Scientist: The target is the S23 ribosomal protein from Bacteroidota: MATGDNKVFDIKERTFLFAKEVIFFVKTVKIERVFMSLFDQLVRSATSVGANVAEGKSGSSRNDFLKFHIIALKSANEATYWLSLIKDTLEVQEKKVDELIEEMEEITKILATIILKNKAASTL

The starting binder is this nanobody: QLQLVESGGGLVQAGGSLRLSCTASGSVSSMGWFRQGPGKEREFVAYIYVSFNRIYYADSVKGRFTISRDNAKNTLYLQMNSLKSEDTAVYYCAARSKSSPSDPVWGKGTRVTVSS

A model of the two together, with the target as the first chain:
Amino acid sequence: MATGDNKVFDIKERTFLFAKEVIFFVKTVKIERVFMSLFDQLVRSATSVGANVAEGKSGSSRNDFLKFHIIALKSANEATYWLSLIKDTLEVQEKKVDELIEEMEEITKILATIILKNKAASTL
Amino acid sequence: QLQLVESGGGLVQAGGSLRLSCTASGSVSSMGWFRQGPGKEREFVAYIYVSFNRIYYADSVKGRFTISRDNAKNTLYLQMNSLKSEDTAVYYCAARSKSSPSDPVWGKGTRVTVSS
Repeated sequence: MATGDNKVFDIKERTFLFAKEVIFFVKTVKIERVFMSLFDQLVRSATSVGANVAEGKSGSSRNDFLKFHIIALKSANEATYWLSLIKDTLEVQEKKVDELIEEMEEITKILATIILKNKAASTL
Repeated sequence: QLQLVESGGGLVQAGGSLRLSCTASGSVSSMGWFRQGPGKEREFVAYIYVSFNRIYYADSVKGRFTISRDNAKNTLYLQMNSLKSEDTAVYYCAARSKSSPSDPVWGKGTRVTVSS
């Protein structure tokens, strides 16, 4: 029986929850028109993390799993870049942004570990 | 290697309160409580993602149980109020290490018995 109690350990669930938090953060910001593209790129990269984890888990091959988790990792690094840039240049709630950056760093570590474990298994 | 030590279990009357503790030997990225009652499968109780302070509770314990954390002591608490006989279980602490986050780590458990 697959139980719901393993859900909190699932990177798919964690990345989905993170994407929600980024969206909620963006909704609180009064965005001047000239800066809209920064927030668009943040939302796209942050939501891409979870979307690619979900795609990789639903795939039928190890190559698909690795491909999508690598894309998720790259998206996580991109989202961190946009969060850092927005924090350093715009008037935003810096504590909230710091929490998002820290959470993305934890997600990045988990994704890297998943990728490394699956590369090691495939080289045998 | 991350180690988790639970404490605070015991015998308590229905309607009473009990506080569980779990101390981690190192930094954690997430941490929480699970329980296994007699003849039942292990179930989720409460969990925290430390980095953005997000807390989740099982529906069966919402409003009665409160999770909290002392970051300085690497200790997670579960305050259990308004205890019912169905809360009788072995309570397990679980966590993901910051340094090796790939697999969760489990404690040995602490027993809670709720008598009528």

Which site are we discussing?

Colleague: It spans the target's N-terminal loop through D10 and two helical stretches, E13 to F24 and K96 to K117. Numbering is sequential along each chain, with no antibody scheme. Every structure, gain and loss here is a computational estimate rather than a measurement.

Scientist: What does the binder edit S51R do?

Colleague: S51 has no contacts to describe, because the starting nanobody cannot be placed reliably. With arginine, computed binding goes up sharply, and this mutant becomes the reference, our best design so far. R51 forms salt bridges with the target's E102, E103 and E106 and hydrogen-bonds to its E99 backbone. That acidic cluster probably outweighs repulsion from the target's nearby R14.

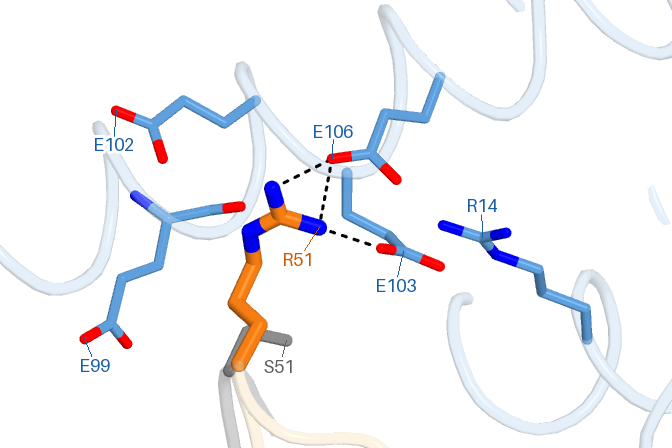
S51R, with the old side chain in gray, the new in orange, and target residues R14, E99, E102, E103 and E106 in blue. These views use one predicted model apiece and draw its polar contacts as dashes; the text counts only contacts that most of the models share.

Scientist: And R96L+P104A?

Colleague: Both old residues touch the target's F9, and R96 hydrogen-bonds to its backbone. The mutant ranks lower, so the reference stays. The nanobody sits differently, with L96 against target L116 and A104 against target K119. Losing the hydrogen bond may release the loop, though either edit could contribute.

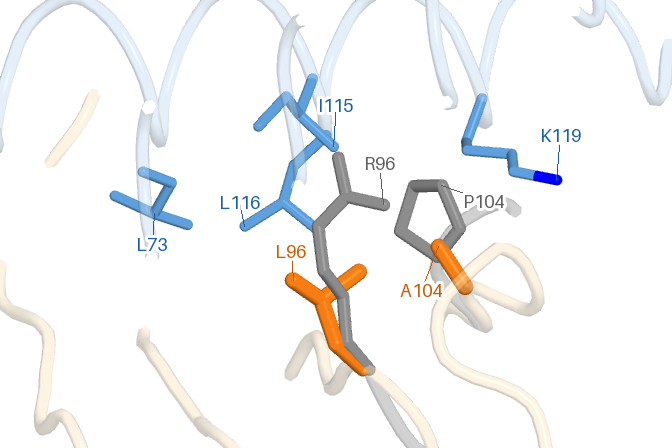
R96L+P104A with target L73, I115, L116 and K119, the old binder overlaid on the new pose.

Scientist: What about R51K+K98H?

Colleague: R51 engages the acidic cluster, and K98 rests against target E106. Computed binding drops steeply, and no reliable pose remains. Lysine keeps the charge at 51 but may not span several carboxylates as arginine does, while histidine at 98 is mostly neutral.

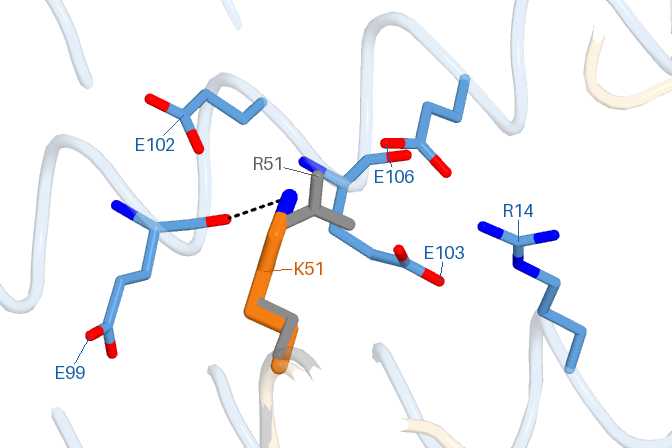
R51K with target R14, E99, E102, E103 and E106.

Scientist: How does Y49R+R51G fare?

Colleague: R51 has those same salt bridges, while Y49 touches the target's R14 and L17 and hydrogen-bonds to its V8 backbone. This mutant ranks far lower and has no dependable placement. Glycine cannot make the bridges, and arginine at 49 could be repelled by target R14.

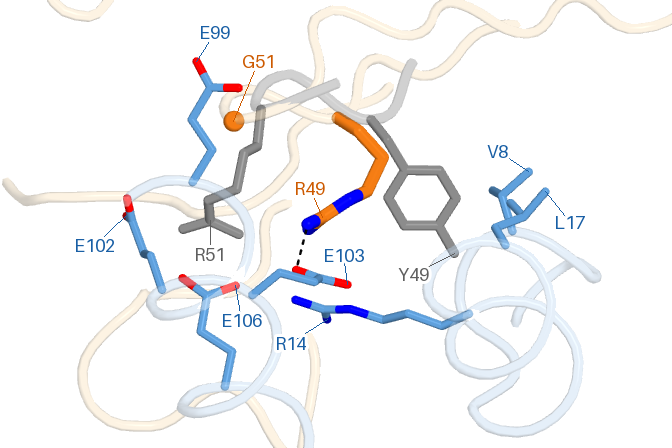
Y49R+R51G with target V8, R14, L17, E102, E103 and E106.

Scientist: What happens with S102N?

Colleague: The binder's S102 hydrogen-bonds to target T113 and the backbone of target K109. The edit is expected to reduce affinity. Asparagine still touches T113, but both bonds disappear, as does binder K98's contact with target E106. The longer amide probably fits less well than a small hydroxyl.

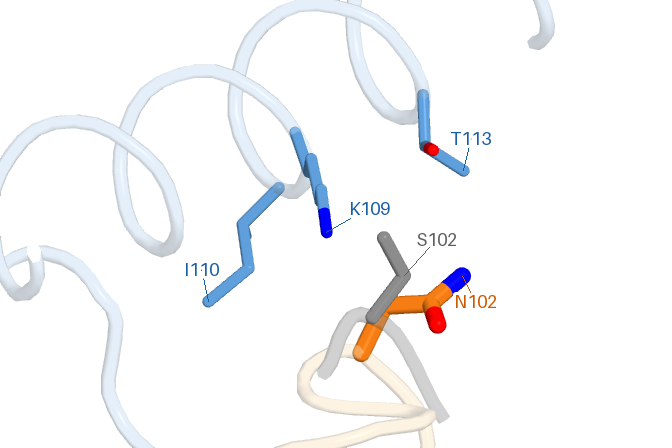
S102N with target K109, I110 and T113.

Scientist: And R96Y?

Colleague: R96 holds target F9, although it lies near the like-charged target R14. Computed binding goes down. Tyrosine keeps the packing and backbone bond at F9, but binder K98 loses target E106, and binder S102 loses its hydrogen bonds. The cost seems to arise elsewhere in the interface.

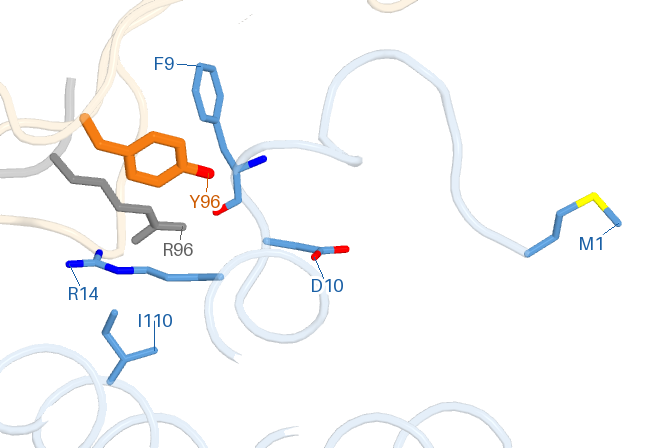
R96Y with target M1, F9, D10, R14 and I110.

Scientist: What does S99Y+D103P do?

Colleague: Binder S99 only grazes target K109, and binder D103 forms a salt bridge with target K117. The mutant ranks higher, so both edits join S51R in the reference. Y99 lies against the target's E106 and K109, while P103 has no lasting contact. The pose shifts, bringing binder S30 to target F9 and binder R96 to target D10 as some other contacts go. Tyrosine's broad surface and proline's stiffness may each help offset the lost bridge.

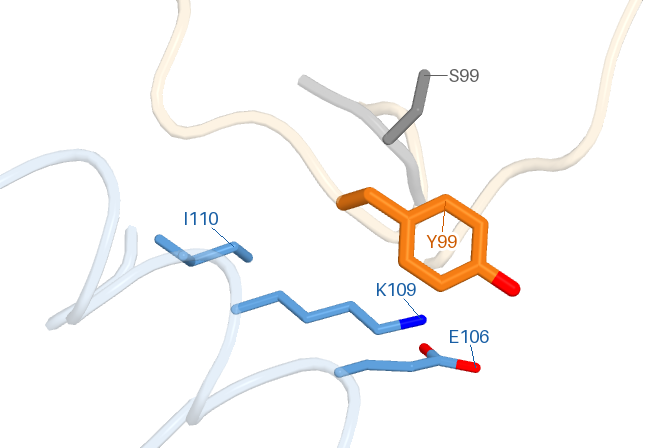
S99Y with target E106, K109 and I110, the old binder overlaid on the new pose.

Scientist: How about Y49D+Y56F?

Colleague: Y49 now touches target L17 and hydrogen-bonds to target E103, and Y56 touches target M1. Computed binding falls a long way, leaving the placement uncertain. Aspartate would put negative charge beside E103 and remove an aromatic ring, a plausible cause, though Y56F is not tested separately.

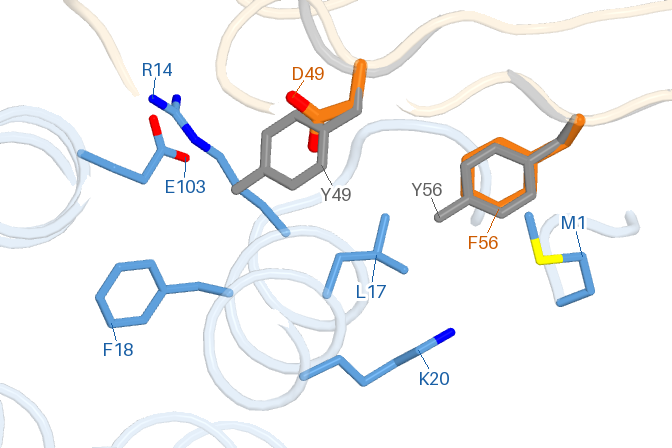
Y49D+Y56F overlaid on the earlier pose, with target M1, L17, F18 and E103.

Scientist: And K98H+S100I?

Colleague: K98 has a salt bridge to target E106 and a backbone hydrogen bond to target R14, while S100 just brushes target I110. The pair is expected to reduce affinity greatly, and no convincing complex emerges. Both mutants containing K98H suggest that positive charge matters there, but neither isolates it.

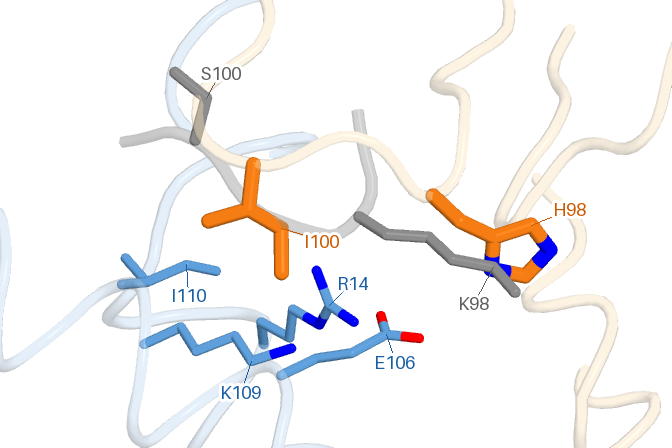
K98H+S100I with target R14, E106, K109 and I110.

Scientist: What comes of R96L+P101D?

Colleague: R96 contacts the target's F9 and D10, and P101 sits against its I110, T113 and I114. The mutant ranks much lower. The nanobody relocates, with L96 on the target's I70, I115 and L116, and D101 on its K67. Leucine's side chain cannot hydrogen-bond to the loop, and aspartate probably suits proline's largely nonpolar patch poorly.

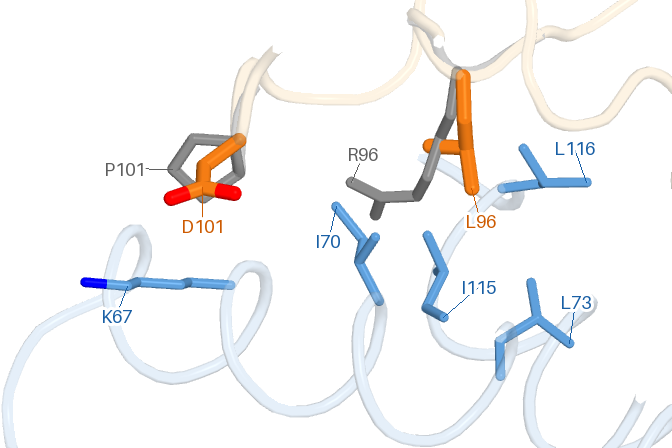
R96L+P101D with target K67, I70, I115 and L116, the old binder overlaid on the new pose.

Scientist: What about K98R+P104A?

Colleague: K98 engages the target's E106 and R14, while P104 hardly reaches its F9. Computed binding goes up, and the reference takes both edits. R98 keeps the salt bridge and backbone bond. Binder A104 and W106 now meet target V8, and binder Y56 reaches target L17, though Y99 leaves target K109. Keeping the charge while fitting the loop more closely may explain the gain, which belongs to the pair.

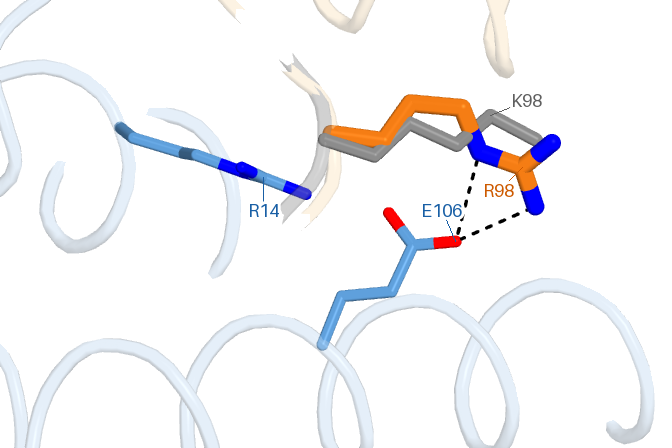
K98R with target R14 and E106.

Scientist: How does S30D compare?

Colleague: S30 lies against target F9. The mutant ranks far below the reference. Aspartate still touches F9 and some loop contacts appear, but binder R54 loses target E21, R96 its bond to target V8, and P101 its contact with target I110. Burying a carboxylate against an aromatic ring is probably costly.

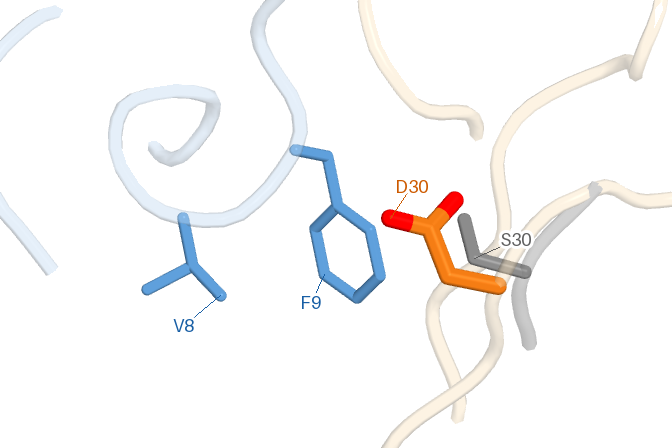
S30D with target V8 and F9.

Scientist: And Y47T+P101R?

Colleague: Y47 touches the target's F9, and P101 covers its I110, T113 and I114. Computed binding goes down sharply. In a shifted pose, T47 still reaches F9, R101 keeps only I114, and binder Y56 leaves target L17. A smaller side chain at 47 and a flexible, charged one at 101 may both pack less snugly.

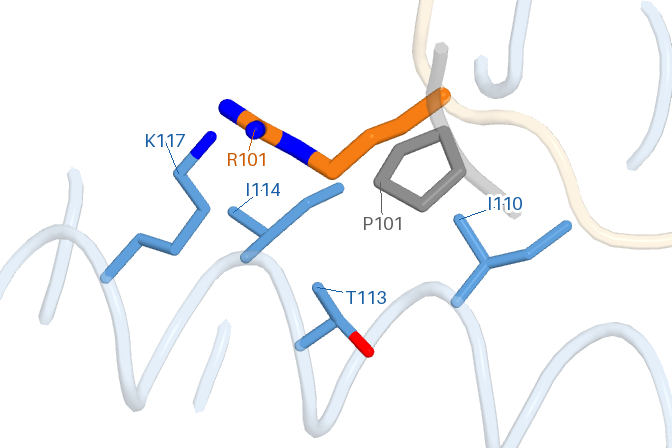
P101R with target I110, T113, I114 and K117.

Scientist: What does S29Y+S100I do?

Colleague: The serines make only glancing contact, S29 with target R14 and S100 with target I110. A large reduction in affinity is expected. Y29 lies on R14 and hydrogen-bonds to the target's F9 backbone, but I100 finds no stable partner and binder P101 loses target I114. The added bulk may displace the binder's loops, although the contacts hardly explain so large a drop.

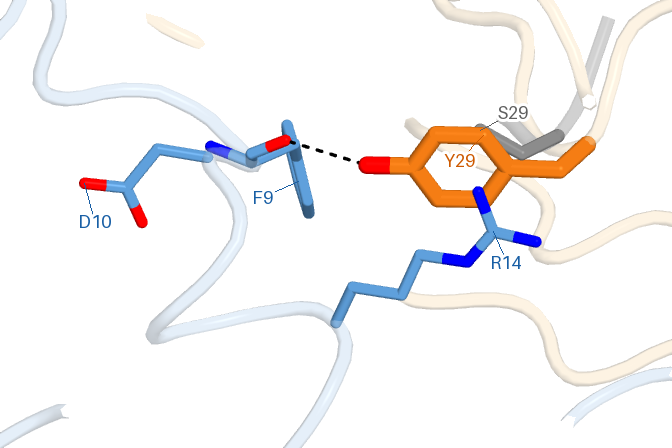
S29Y with target F9, D10 and R14.

Scientist: How about Y47M+F52E?

Colleague: Y47 rests on target F9, and F52 nestles among the target's F18, E21, E99, L100 and E103. The mutant ranks far lower, with no trustworthy pose. Glutamate at 52 would replace hydrophobic packing with negative charge among acidic neighbors, which is probably unfavorable. Losing the ring at 47 could add to that.

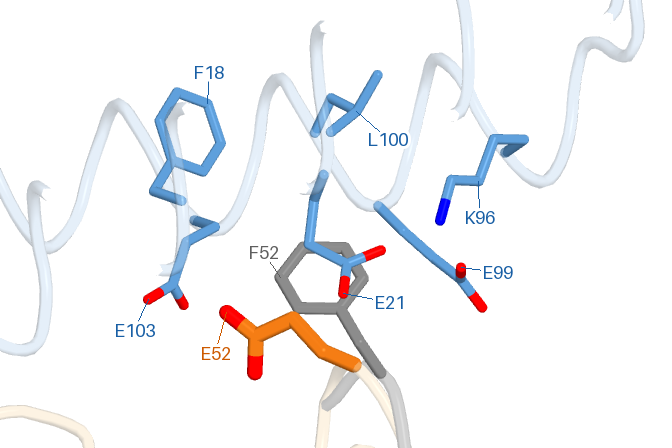
F52E overlaid on the earlier pose, with target F18, E21, E99, L100 and E103.

Scientist: And S29A+S30I?

Colleague: S29 skims target R14, and S30 touches target F9. These edits are expected to enhance affinity, and both enter the reference. A29 settles against R14, and I30 contacts both F9 and R14. Binder Y49 gains the target's F18 and E21, while binder R54 and P101 each lose some packing. Modest nonpolar side chains plausibly suit F9's ring and the hydrocarbon stem of R14.

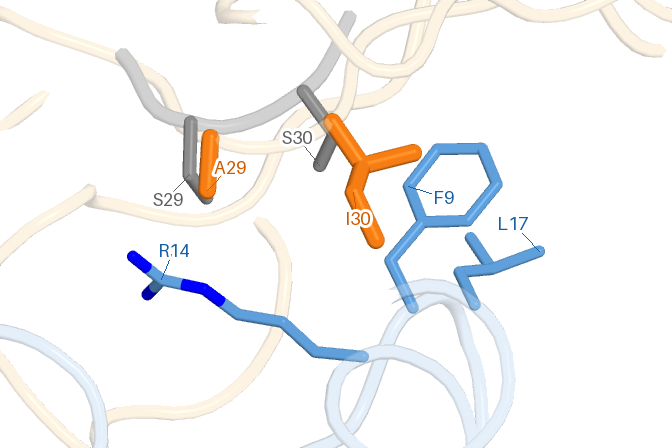
S29A+S30I with target F9, R14 and L17.

Scientist: What happens with F52E+A104H?

Colleague: F52 occupies the patch around target F18 and L100. A104 touches target V8 and shares a backbone-to-backbone hydrogen bond with target D5. Computed binding goes down steeply, and the nanobody has no clear placement. Charge repulsion at 52 is again plausible, and histidine may crowd the loop, but their effects cannot be separated.

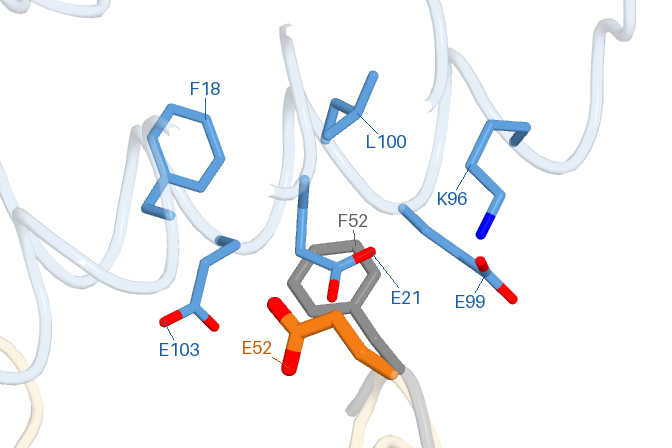
F52E superimposed on the earlier pose, among target F18, E21, K96, E99, L100 and E103.

Scientist: What about R96E alone?

Colleague: R96 now hydrogen-bonds to the target's backbone at D5, N6 and V8 and touches its F9 and D10. The mutant ranks lower. Glutamate keeps that packing, adds target R14 and bonds to the target's I11 backbone, but the earlier bonds go, and binder A104 and W106 lose loop contacts. Arginine can donate hydrogen bonds to backbone carbonyls, which glutamate cannot, and so probably holds this loop better.

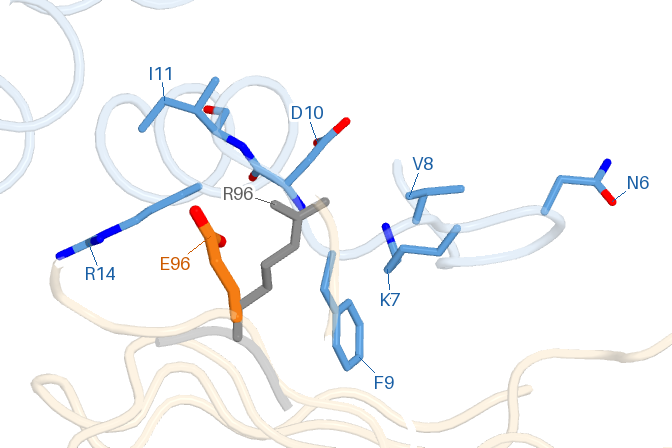
R96E with target N6, V8, F9, D10, I11 and R14.

Scientist: And F52L?

Colleague: F52 contacts the target's F18 and L100 along with its E21, E99 and E103. With leucine, computed binding goes down. L52 retains E21, E99 and L100 but misses F18 and E103, and contacts gained elsewhere do not compensate. The ring's reach and shape seem to matter beyond hydrophobicity alone.

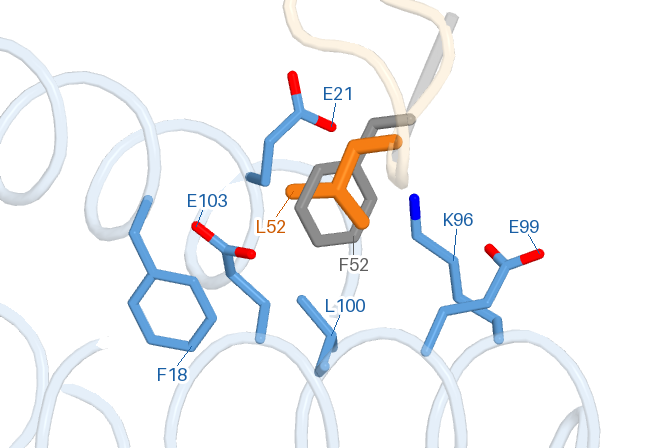
F52L with target F18, E21, E99, L100 and E103.

Scientist: Which design is best overall?

Colleague: It carries S29A+S30I+S51R+K98R+S99Y+D103P+P104A, ranks far higher than the start, and has a confidently predicted interface: QLQLVESGGGLVQAGGSLRLSCTASGSVAIMGWFRQGPGKEREFVAYIYVRFNRIYYADSVKGRFTISRDNAKNTLYLQMNSLKSEDTAVYYCAARSRYSPSPAVWGKGTRVTVSS

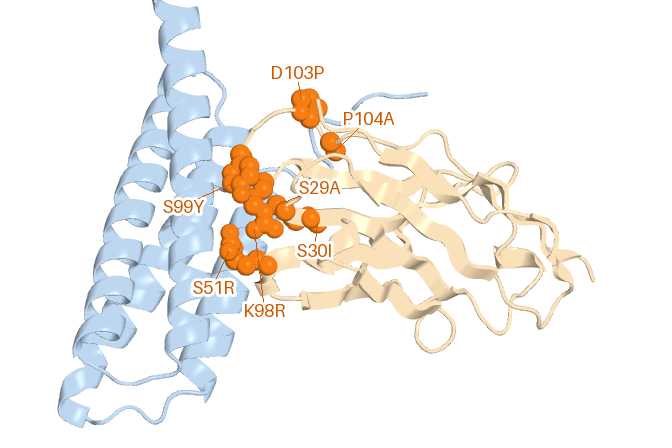
The whole final complex, with the target pale blue, the binder pale orange, and side chains that differ from the start as orange spheres.

Scientist: So what does this target want from a binder?

Colleague: The predictions favor positive charge facing the target's E102, E103 and E106. Arginine at binder position 51 is the clearest case, since that edit alone brings a large computed gain. Binder R98 adds a salt bridge to E106, with Y99 packed alongside.

They also favor aromatic and nonpolar packing. Binder Y49 and F52 cover the region around the target's L17, F18 and L100, with phenylalanine preferred over leucine at 52. Binder I30, F34 and Y47 gather around target F9, A29 meets target R14, and P101 rests on the target's T113 and I114. For the target's N-terminal loop, they favor arginine at binder position 96 to bond with the backbone, while the small A104 and the aromatic W106 lie against target V8.

The predictions argue against acidic residues at binder positions 30 and 96. Mutants with acids at 49, 52 or 101, histidine at 98, or isoleucine at 100 also rank far lower, though those warnings come from paired edits. Above all, they favor keeping the salt bridges, aromatic packing and loop hydrogen bonds together, because a new local contact can come at a greater cost elsewhere.